The target is the bacterial large ribosomal subunit protein uL22.

Target sequence: MDVSAQLRFLRHGPRKVRLLADMVRGLDVQKAVSVLLFDPHHPARALKKLIESAAANARHNFQLDAANLYVKQIRVDGGPVLKRMFPRAMGRGAPIRRRTSHITVILGERVARSGKKEEKEKSKQ

Starting antibody Fv, numbered sequentially along each chain: VH: QVQLQQWGAGLLKPSETLSLTCAVYGGSISDHDWSWIRQPPGKGLEWIGEIFYTGRTDYNPSLKSRVTMSVDTSKNQFSLKVSSVTAADTAVYFCARESEHTGGMDVWGKGTTVTVSS VL: QSVLTQPPSASGTPGQRVSISCSGSSSNIELAMVWWYQQLPGTAPKLLIFNDDERPSGVPDRFSGSKSGTSASLAISGLRSEDEADYYCAAYDLSQQSQVFGTGTKVTVL

Predicted structure:
């Protein structure tokens, strides 16, 4: 059972967001949230909120336990390209390109991990 | 400049399907995402959804079960259908272009008034 | 109702400055860009501000936007009679998984 959520038009470029996405891809939701909590930058906080929103949707809409959810997929797409001057050259001087991002998170369900390991160990015998 | 012209039936009975079409002039439908927005009488704006020329869609979840959007690239047109209408669907419906640069709706149709009888 | 709340009305005399607030949350305005739209009576909306504080080509610089935390603001300096319109903020809302418009503010020029 896959549950998805989006955050569109995030005011951060996809390169930095993809680095954070790579850090949490495949992790259990609780571990992913913990990893992002210790990063003080806004993109980490935004991604944490997105994962939490997806987990809340899974609980409310499908009665899934967050302890059994993991980050199955994160996709980061480029959004609108912003033109912004450096702060001291605001409105004057060379423009810089600031990018935005759209993030899609898909959470998957791990079926009874302890039961799954127990079955695998028994079949080895 | 890019202009949008929209049309469709303006008077419906409950349970009928609303069908609106928007034609793009002065530009290519393949270059942008396209949106539908509605405004009930005397009320604010509500985003219905968007469609890209490939057929990719993103709908307002509150309306998703009743909404279908489509695109016809050969006619440079895109369309909205809303099934099972009620009086709550009475509104002015706008089509709009989403700007790649701003992310906002920078070109709008003039609106089509849709009334669903009670 | 709407997750983006605006005052229902604002007024001023020609030449004055009028400000319109847009109150949101950490699920929308704090995270993502804010747009503002102007809707003149009987017309479709027009994009006025994007990315919190930027103006599209053709929008006069007497229109300005700002954002602080979970709130955004539109200011109209040098108010003119043609500025009499409805104004809507807009943002993506994470909780609703949708773009949302604010409740709208009618600006009256006295």
């Amino acid at each position: 059972m896959d549950v998805s959520a989006q955050l569109r038009f995030l005011r951060h470029g996809p390169r930095k967001v993809r680095l954070l996405a790579d850090m949490v891809r495949g992790l259990d939701v609780q571990k992913a949230v913990s990893v992002l909590l210790f990063d003080p930058h806004h993109p980490a906080r935004a991604l944490k909120k997105l994962i939490e929103s997806a987990a809340a949707n899974a609980r409310h809409n499908f009665q899934l336990d967050a302890a059994n959810l993991y980050v199955k997929q994160i996709r980061v797409d480029g959004g609108p390209v912003l033109k912004r001057m450096f702060p001291r050259a605001m409105g004057r001087g060379a423009p810089i390109r600031r990018r935005t991002s759209h993030i899609t998170v898909i959470l998957g369900e791990r079926v009874a991990r302890s039961g799954k390991k127990e079955e695998k160990e028994k079949s080895k015998q | 400049q890019v202009q949008l012209q929209q049309w469709g039936a303006g008077l419906l009975k409950p349970s009928e399907t609303l069908s609106l079409t928007c034609a793009v002039y002065g530009g290519s439908i393949s270059d942008h995402d396209w949106s539908w927005i509605r405004q009930p009488p005397g009320k604010g704006l509500e985003w219905i959804g968007e469609i890209f020329y490939t057929g990719r869609t993103d709908y307002n979840p509150s309306l998703k079960s009743r909404v279908t959007m489509s695109v016809d690239t050969s006619k440079n047109q895109f369309s909205l259908k809303v099934s099972s209408v009620t009086a709550a669907d009475t509104a002015v419906y706008f089509c709009a272009r989403e700007s790649e640069h701003t992310g906002g709706m920078d070109v709008w149709g003039k609106g089509t008034t849709v009334t669903v009888s009670s | 109702q709407s997750v983006l709340t605006q005052p229902p009305s604002a007024s001023g005399t020609p030449g004055q400055r009028v400000s319109i607030s847009c109150s949101g949350s950490s699920s929308n305005i704090e995270l993502a860009m804010v747009w503002w739209y102007q809707q003149l009576p009987g017309t479709a909306p027009k994009l006025l501000i994007f990315n919190d504080d930027e103006r599209p080509s053709g929008v006069p610089d007497r229109f300005s936007g700002s954002k602080s935390g979970t709130s955004a603001s539109l200011a109209i300096s040098g108010l003119r009679s043609e500025d009499e319109a409805d104004y809507y903020c807009a943002a993506y809302d994470l909780s609703q998984q949708s773009q949302v418009f604010g409740t709208g503010t009618k600006v009256t020029v006295l």

All structures here are computed, so every effect on binding is a prediction rather than a measurement.

## Candidate 1: VL Q97M

The binder with VL Q97M is predicted to underperform the starting design by a wide margin. In CDR-L3, Q97 rests against target A5 and Q6 and hydrogen-bonds to the Q6 backbone. Methionine is similar in size but lacks the amide, which may be what secures this loop to the target strand. The mutant cannot be placed reliably on the target, and the starting design remains the current lead.

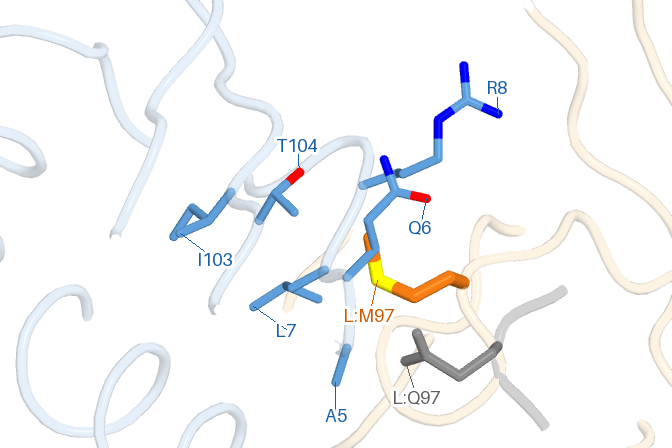
VL Q97M is overlaid on the earlier pose near target A5, Q6, L7 and R8, with the old side chain gray, the new one orange and target residues blue. In every panel, a dashed line is a polar contact in that particular model; some don't hold up in repeat predictions, and the text doesn't count them.

## Candidate 2: VL S26K

Predicted affinity with VL S26K shows a steep decline from the current lead. S26, in CDR-L1, hydrogen-bonds to K49 on a target helix. A lysine here would set one positive charge beside another, so repulsion is plausible, although the modelled complex is too uncertain to show it.

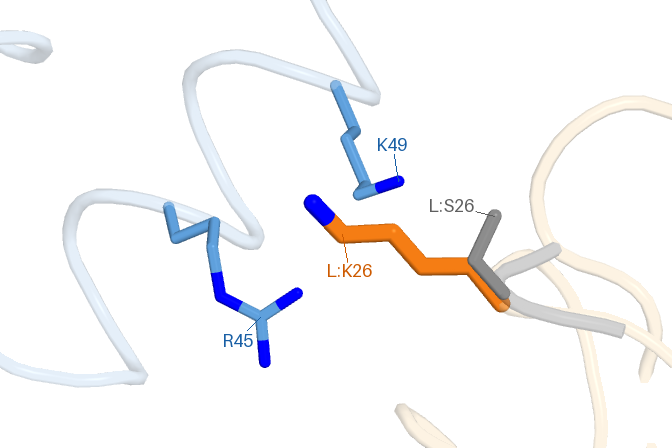
VL S26K is overlaid on the earlier pose beside target R45 and K49.

## Candidate 3: VL D52W + VL Y92F

Following VL D52W + VL Y92F, predicted binding is enhanced, and this becomes the current lead. In CDR-L2, W52 gives up the aspartate's salt bridge to target R11 but still lies against that arginine, a good partner for an aromatic ring. In CDR-L3, F92 keeps the tyrosine's packing against target Q6, L7 and R8 without its hydrogen bond to the Q6 backbone.

Elsewhere, VH D58 gains a hydrogen bond to target Q6, the VL I29 backbone gains one to target R11, and VL N51 loses its own to R11. VH R56 also comes near the like-charged target R8. Aromatic packing may outweigh the lost polar contacts, but neither mutation can be credited alone.

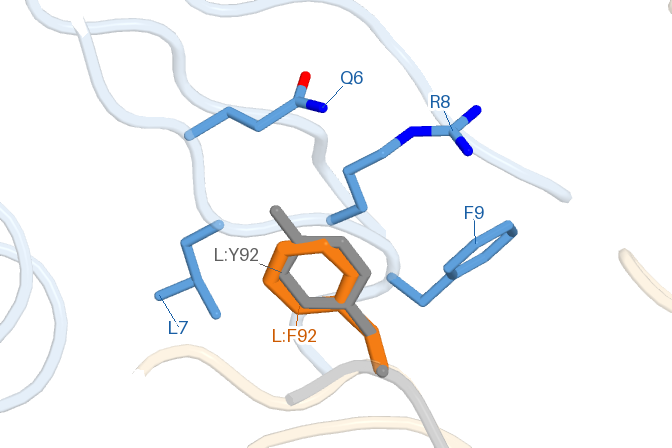
VL Y92F is shown with target Q6, L7, R8 and F9.

## Candidate 4: VH D58E + VL Q99M

The VH D58E + VL Q99M variant outperforms the current lead in modelled binding, and both mutations carry forward. In CDR-H2, the longer E58 keeps the hydrogen bond to target Q6 but drops the salt bridge to target R8. In CDR-L3, M99 contacts target F9 as the glutamine does, and its nonpolar side chain may suit the ring better.

VH E100 gains a backbone hydrogen bond with target V81. Meanwhile, VL I29 and E30 lose backbone bonds to target R11, and VL A32 eases away from target F9. The two mutations' contributions cannot be separated.

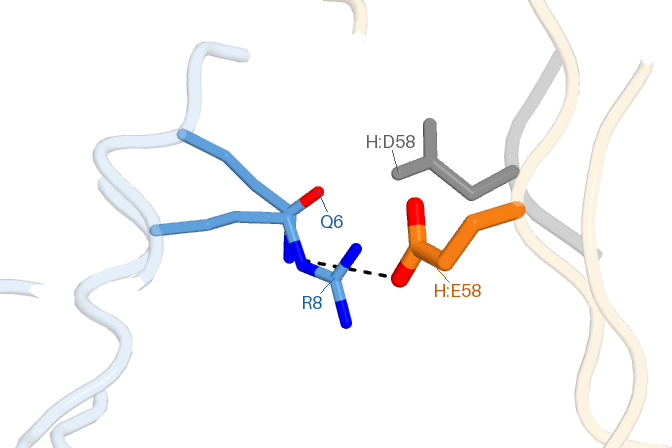
VH D58E is shown with target Q6 and R8.

## Candidate 5: VL Q97N + VL M99Y

For this binder, VL Q97N + VL M99Y is expected to hinder binding severely. No dependable pose emerges, so the new contacts are unknown. Asparagine keeps the amide of Q97 but may be too short to reach the target Q6 backbone, while tyrosine may crowd target F9 where methionine fits.

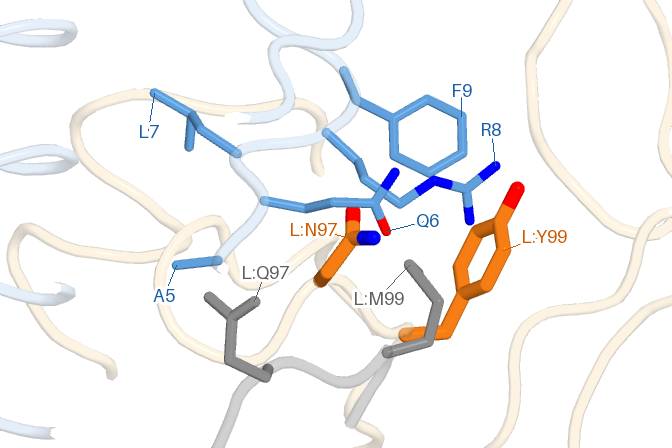
VL Q97N + VL M99Y is overlaid on the earlier pose along target A5 to F9.

## Candidate 6: VL F92K

Against the current lead, VL F92K is predicted to be much weaker. The F92 ring covers target Q6, L7 and R8. Lysine replaces that flat surface with a flexible chain and would bring positive charge near R8. Either could explain why the mutant has no convincing placement.

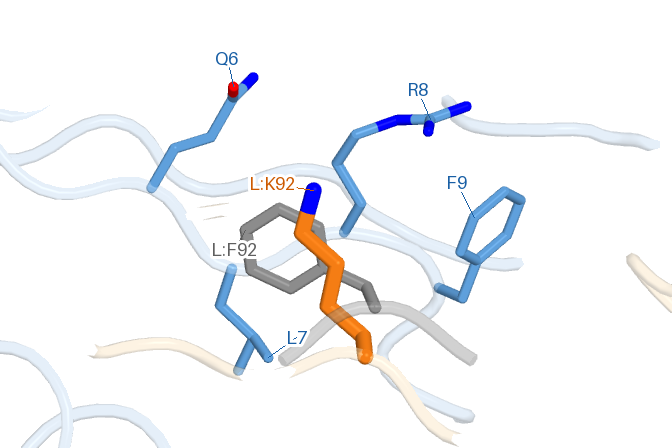
VL F92K is shown with target Q6, L7, R8 and F9.

## Candidate 7: VH T102N + VL Q97Y

The binder with VH T102N + VL Q97Y falls far below the current lead in predicted binding. T102, in CDR-H3, only grazes target P80 and L82, whereas VL Q97 bonds to the target backbone. The new pose is unreliable. Candidate 1 makes the missing glutamine the likelier cause, without clearing T102N.

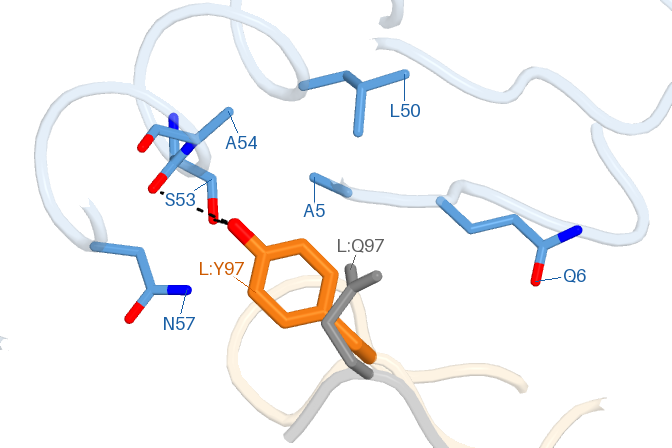
VL Q97Y is shown with target A5, Q6, L50 and S53.

## Candidate 8: VH E58L + VL L94W

Computed affinity with VH E58L + VL L94W drops sharply from the current lead. VH L58 leans on target R8 but cannot make the glutamate's hydrogen bond to target Q6. In CDR-L3, L94 sits between the target's strand residue L7 and helix residues K49, L50 and S53. W94 keeps L7 and K49 and makes a backbone hydrogen bond to S53, but loses L50.

Other contacts shift too: VL E30 and L31 gain backbone bonds to target R11, while VH E100 loses its bond with target V81. Tryptophan may be too bulky for this site, though either mutation could be responsible.

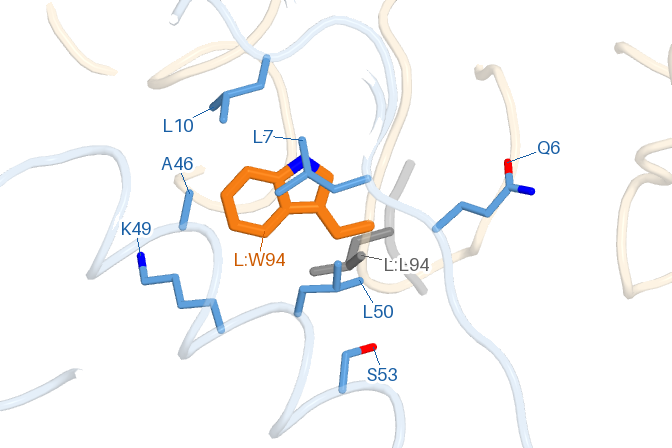
VL L94W is shown with target L7, K49, L50 and S53.

## Candidate 9: VH E98F + VL D53I

Following VH E98F + VL D53I, predicted binding is reduced. In CDR-H3, F98 retains the glutamate's contact with target F9 and adds target P80. Position 53, in CDR-L2, has no lasting target contact before or after. The contacts do not explain the decline.

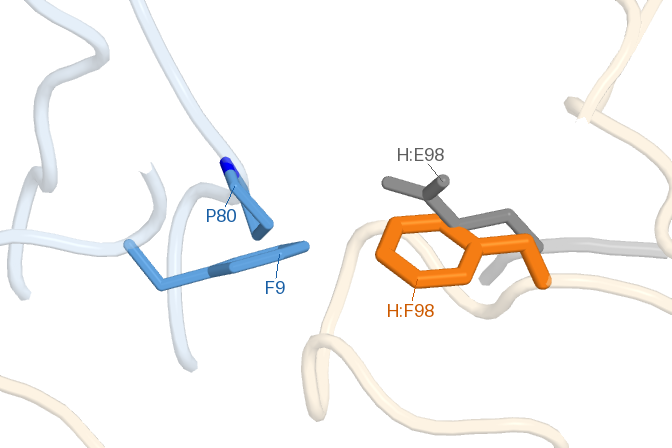
VH E98F is shown with target F9 and P80.

## Candidate 10: VL F92Y + VL Q97F

The VL F92Y + VL Q97F variant greatly underperforms the current lead in modelled binding, and its position on the target is unresolved. Tyrosine at 92 fits against target Q6, L7 and R8 in the starting design. Suspicion therefore falls mainly on F97, whose side chain cannot hydrogen-bond to the target Q6 backbone.

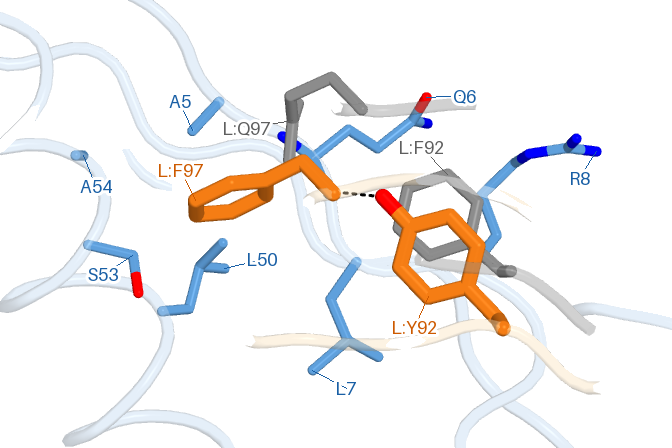
VL F92Y + VL Q97F is shown with target A5 to R8, L50 and S53.

## Candidate 11: VL A32L

For this binder, VL A32L is predicted to help binding, and the mutant becomes the current lead. In CDR-L1, the small A32 merely brushes target R8 and F9. Leucine reaches target L7 and L10, although VL L94 loses its contact with target S53. The gain belongs to this single mutation, and probably comes from burying nonpolar surface against the target leucines.

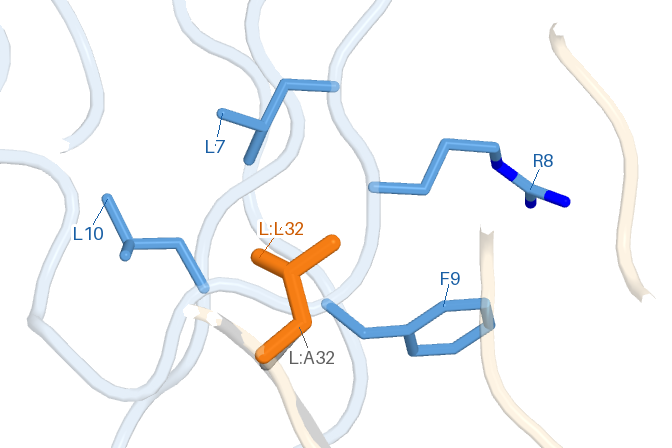
VL A32L is shown with target L7, R8, F9 and L10.

## Candidate 12: VL E30I

Compared with the current lead, VL E30I is computed to bind far more weakly. E30, in CDR-L1, forms a salt bridge with R45 on the target helix, while isoleucine finds no steady partner. This site appears to need charge pairing, which a hydrophobic side chain cannot supply.

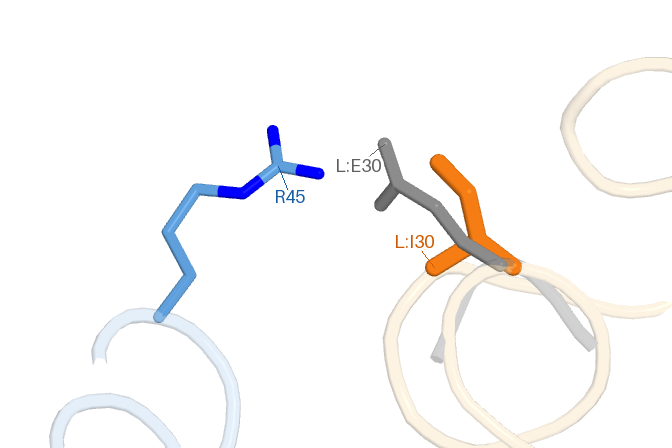
VL E30I is shown with target R45.

## Candidate 13: VL L32Q

The binder with VL L32Q is predicted to trail the current lead by a large margin. Glutamine still meets target L7 but loses L10. VH H101 also loses its hydrogen bond to the target V81 backbone, while VL L31 gains contact with target R45. A polar amide seems poorly suited to this leucine patch, consistent with candidate 11.

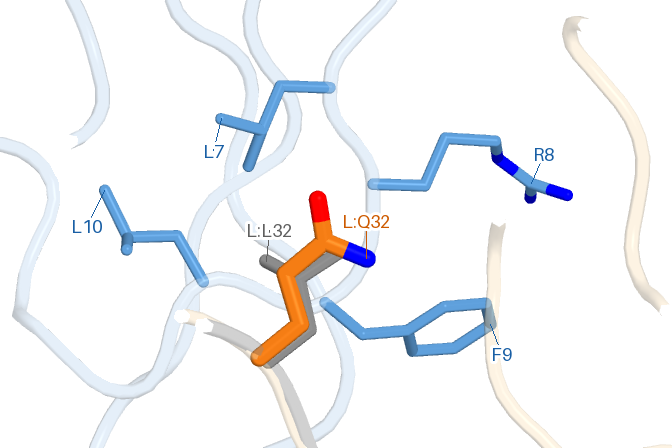
VL L32Q is shown with target L7, R8, F9 and L10.

## Candidate 14: VH E50D + VL L31F

Expected affinity with VH E50D + VL L31F declines from the current lead. In CDR-H2, the shorter D50 preserves the salt bridge to target R8, and VH R56 no longer sits near that arginine. In CDR-L1, L31 contacts target A46 and K49 and makes a backbone hydrogen bond to target H42. F31 instead lies against H42, R45 and A46, losing that bond and K49. The ring may fit the helix less well, but its effect is not isolated.

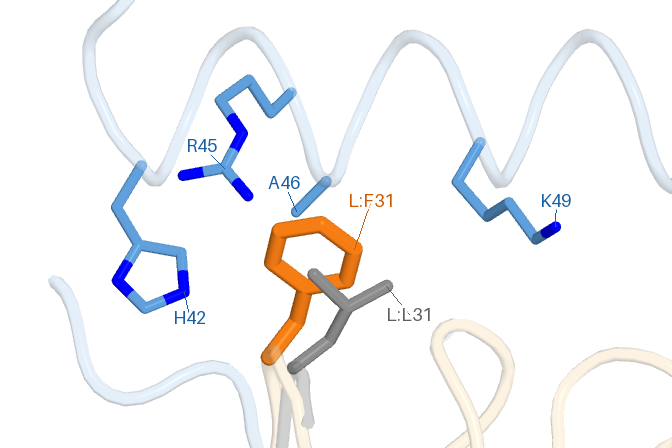
VL L31F is shown with target H42, R45, A46 and K49.

## Candidate 15: VH E50N + VL L32I

Following VH E50N + VL L32I, modelled binding is reduced. Neutral VH N50 loses the salt bridge and scarcely reaches target R8. VL I32, branched closer to the backbone than leucine, keeps target L7 but trades L10 for F9. The bond from VH H101 to target V81 also disappears. Lost charge pairing and altered shape may both contribute.

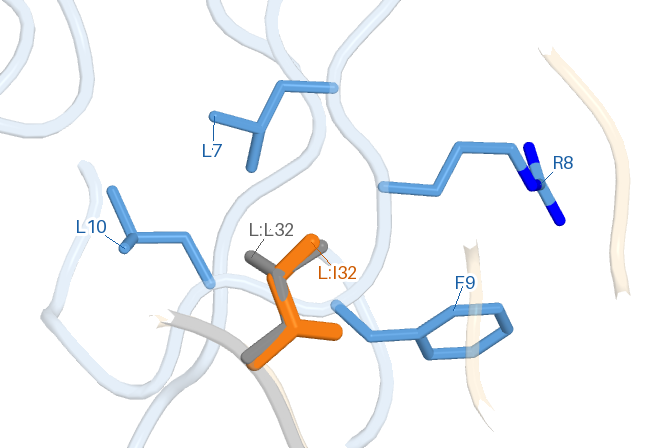
VL L32I is shown with target L7, R8, F9 and L10.

## Candidate 16: VL M33F + VL Q97Y

The VL M33F + VL Q97Y variant falls far short of the current lead in predicted binding. M33, in CDR-L1, pairs backbone to backbone with target F9 and nestles against F9, R11 and L82. A rigid ring might fit poorly there, but there is no trustworthy pose to inspect. Replacing VL Q97 could be enough, as every candidate lacking it fares similarly.

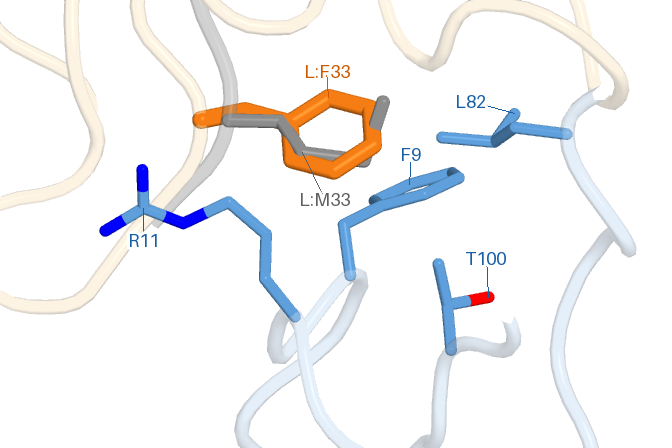
VL M33F is shown with target F9, R11, L82 and T100.

## Candidate 17: VL L31Y + VL E54Q

For this binder, VL L31Y + VL E54Q is expected to hinder binding. Y31 contacts target R45 and A46 but, like F31, loses the K49 packing and the backbone bond to H42. In CDR-L2, Q54 gives up the glutamate's salt bridge to target R98 and only skims target L82, K83 and R84. Either loss could account for the result.

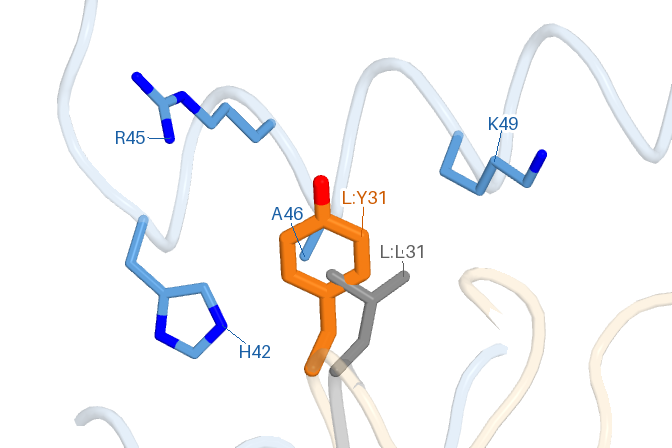
VL L31Y is shown with target H42, R45, A46 and K49.

## The resulting design

The best design is candidate 11, which carries VH D58E + VL A32L + VL D52W + VL Y92F + VL Q99M. It is predicted to bind far better than the starting design, with a confidently modelled interface.

Final sequence: VH: QVQLQQWGAGLLKPSETLSLTCAVYGGSISDHDWSWIRQPPGKGLEWIGEIFYTGRTEYNPSLKSRVTMSVDTSKNQFSLKVSSVTAADTAVYFCARESEHTGGMDVWGKGTTVTVSS VL: QSVLTQPPSASGTPGQRVSISCSGSSSNIELLMVWWYQQLPGTAPKLLIFNWDERPSGVPDRFSGSKSGTSASLAISGLRSEDEADYYCAAFDLSQQSMVFGTGTKVTVL

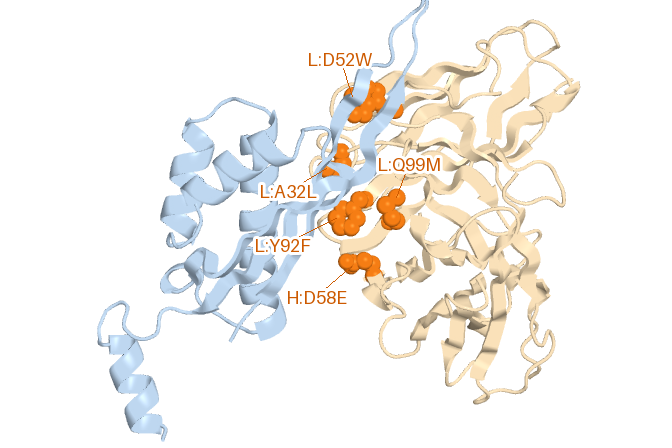
The whole final complex shows the target in pale blue, the binder in pale orange and the side chains that differ from the start as orange spheres.

## What this target wants

The predictions favor a binder that follows the target from A5 to R11, combining backbone hydrogen bonds with close packing. VL Q97 bonds to the strand through its amide, and VL M33 through its backbone. Leucine at VL 32, against target L7 and L10, is the one gain traced to a single mutation. VL F92 along the strand, VL W52 on target R11, VL M99 on target F9 and VH E58 are favored too, though each arrives as part of a pair.

Around this core, the models favor acidic residues facing target arginines: VL E30 with R45 most clearly, and probably VH E50 with R8 and VL E54 with R98. Along the target helix, they prefer leucines at VL 31 and 94 and the small polar VL S26. VH E100 and H101 add hydrogen bonds to the target V81 backbone.

The predictions argue against replacing VL Q97, putting lysine at VL 26 or 92 near the target's positive charges, making VL 32 polar, or removing the acid at VL 30. Less certainly, they also disfavor neutralizing VH E50 or VL E54 and enlarging the helix-facing leucines into aromatic rings.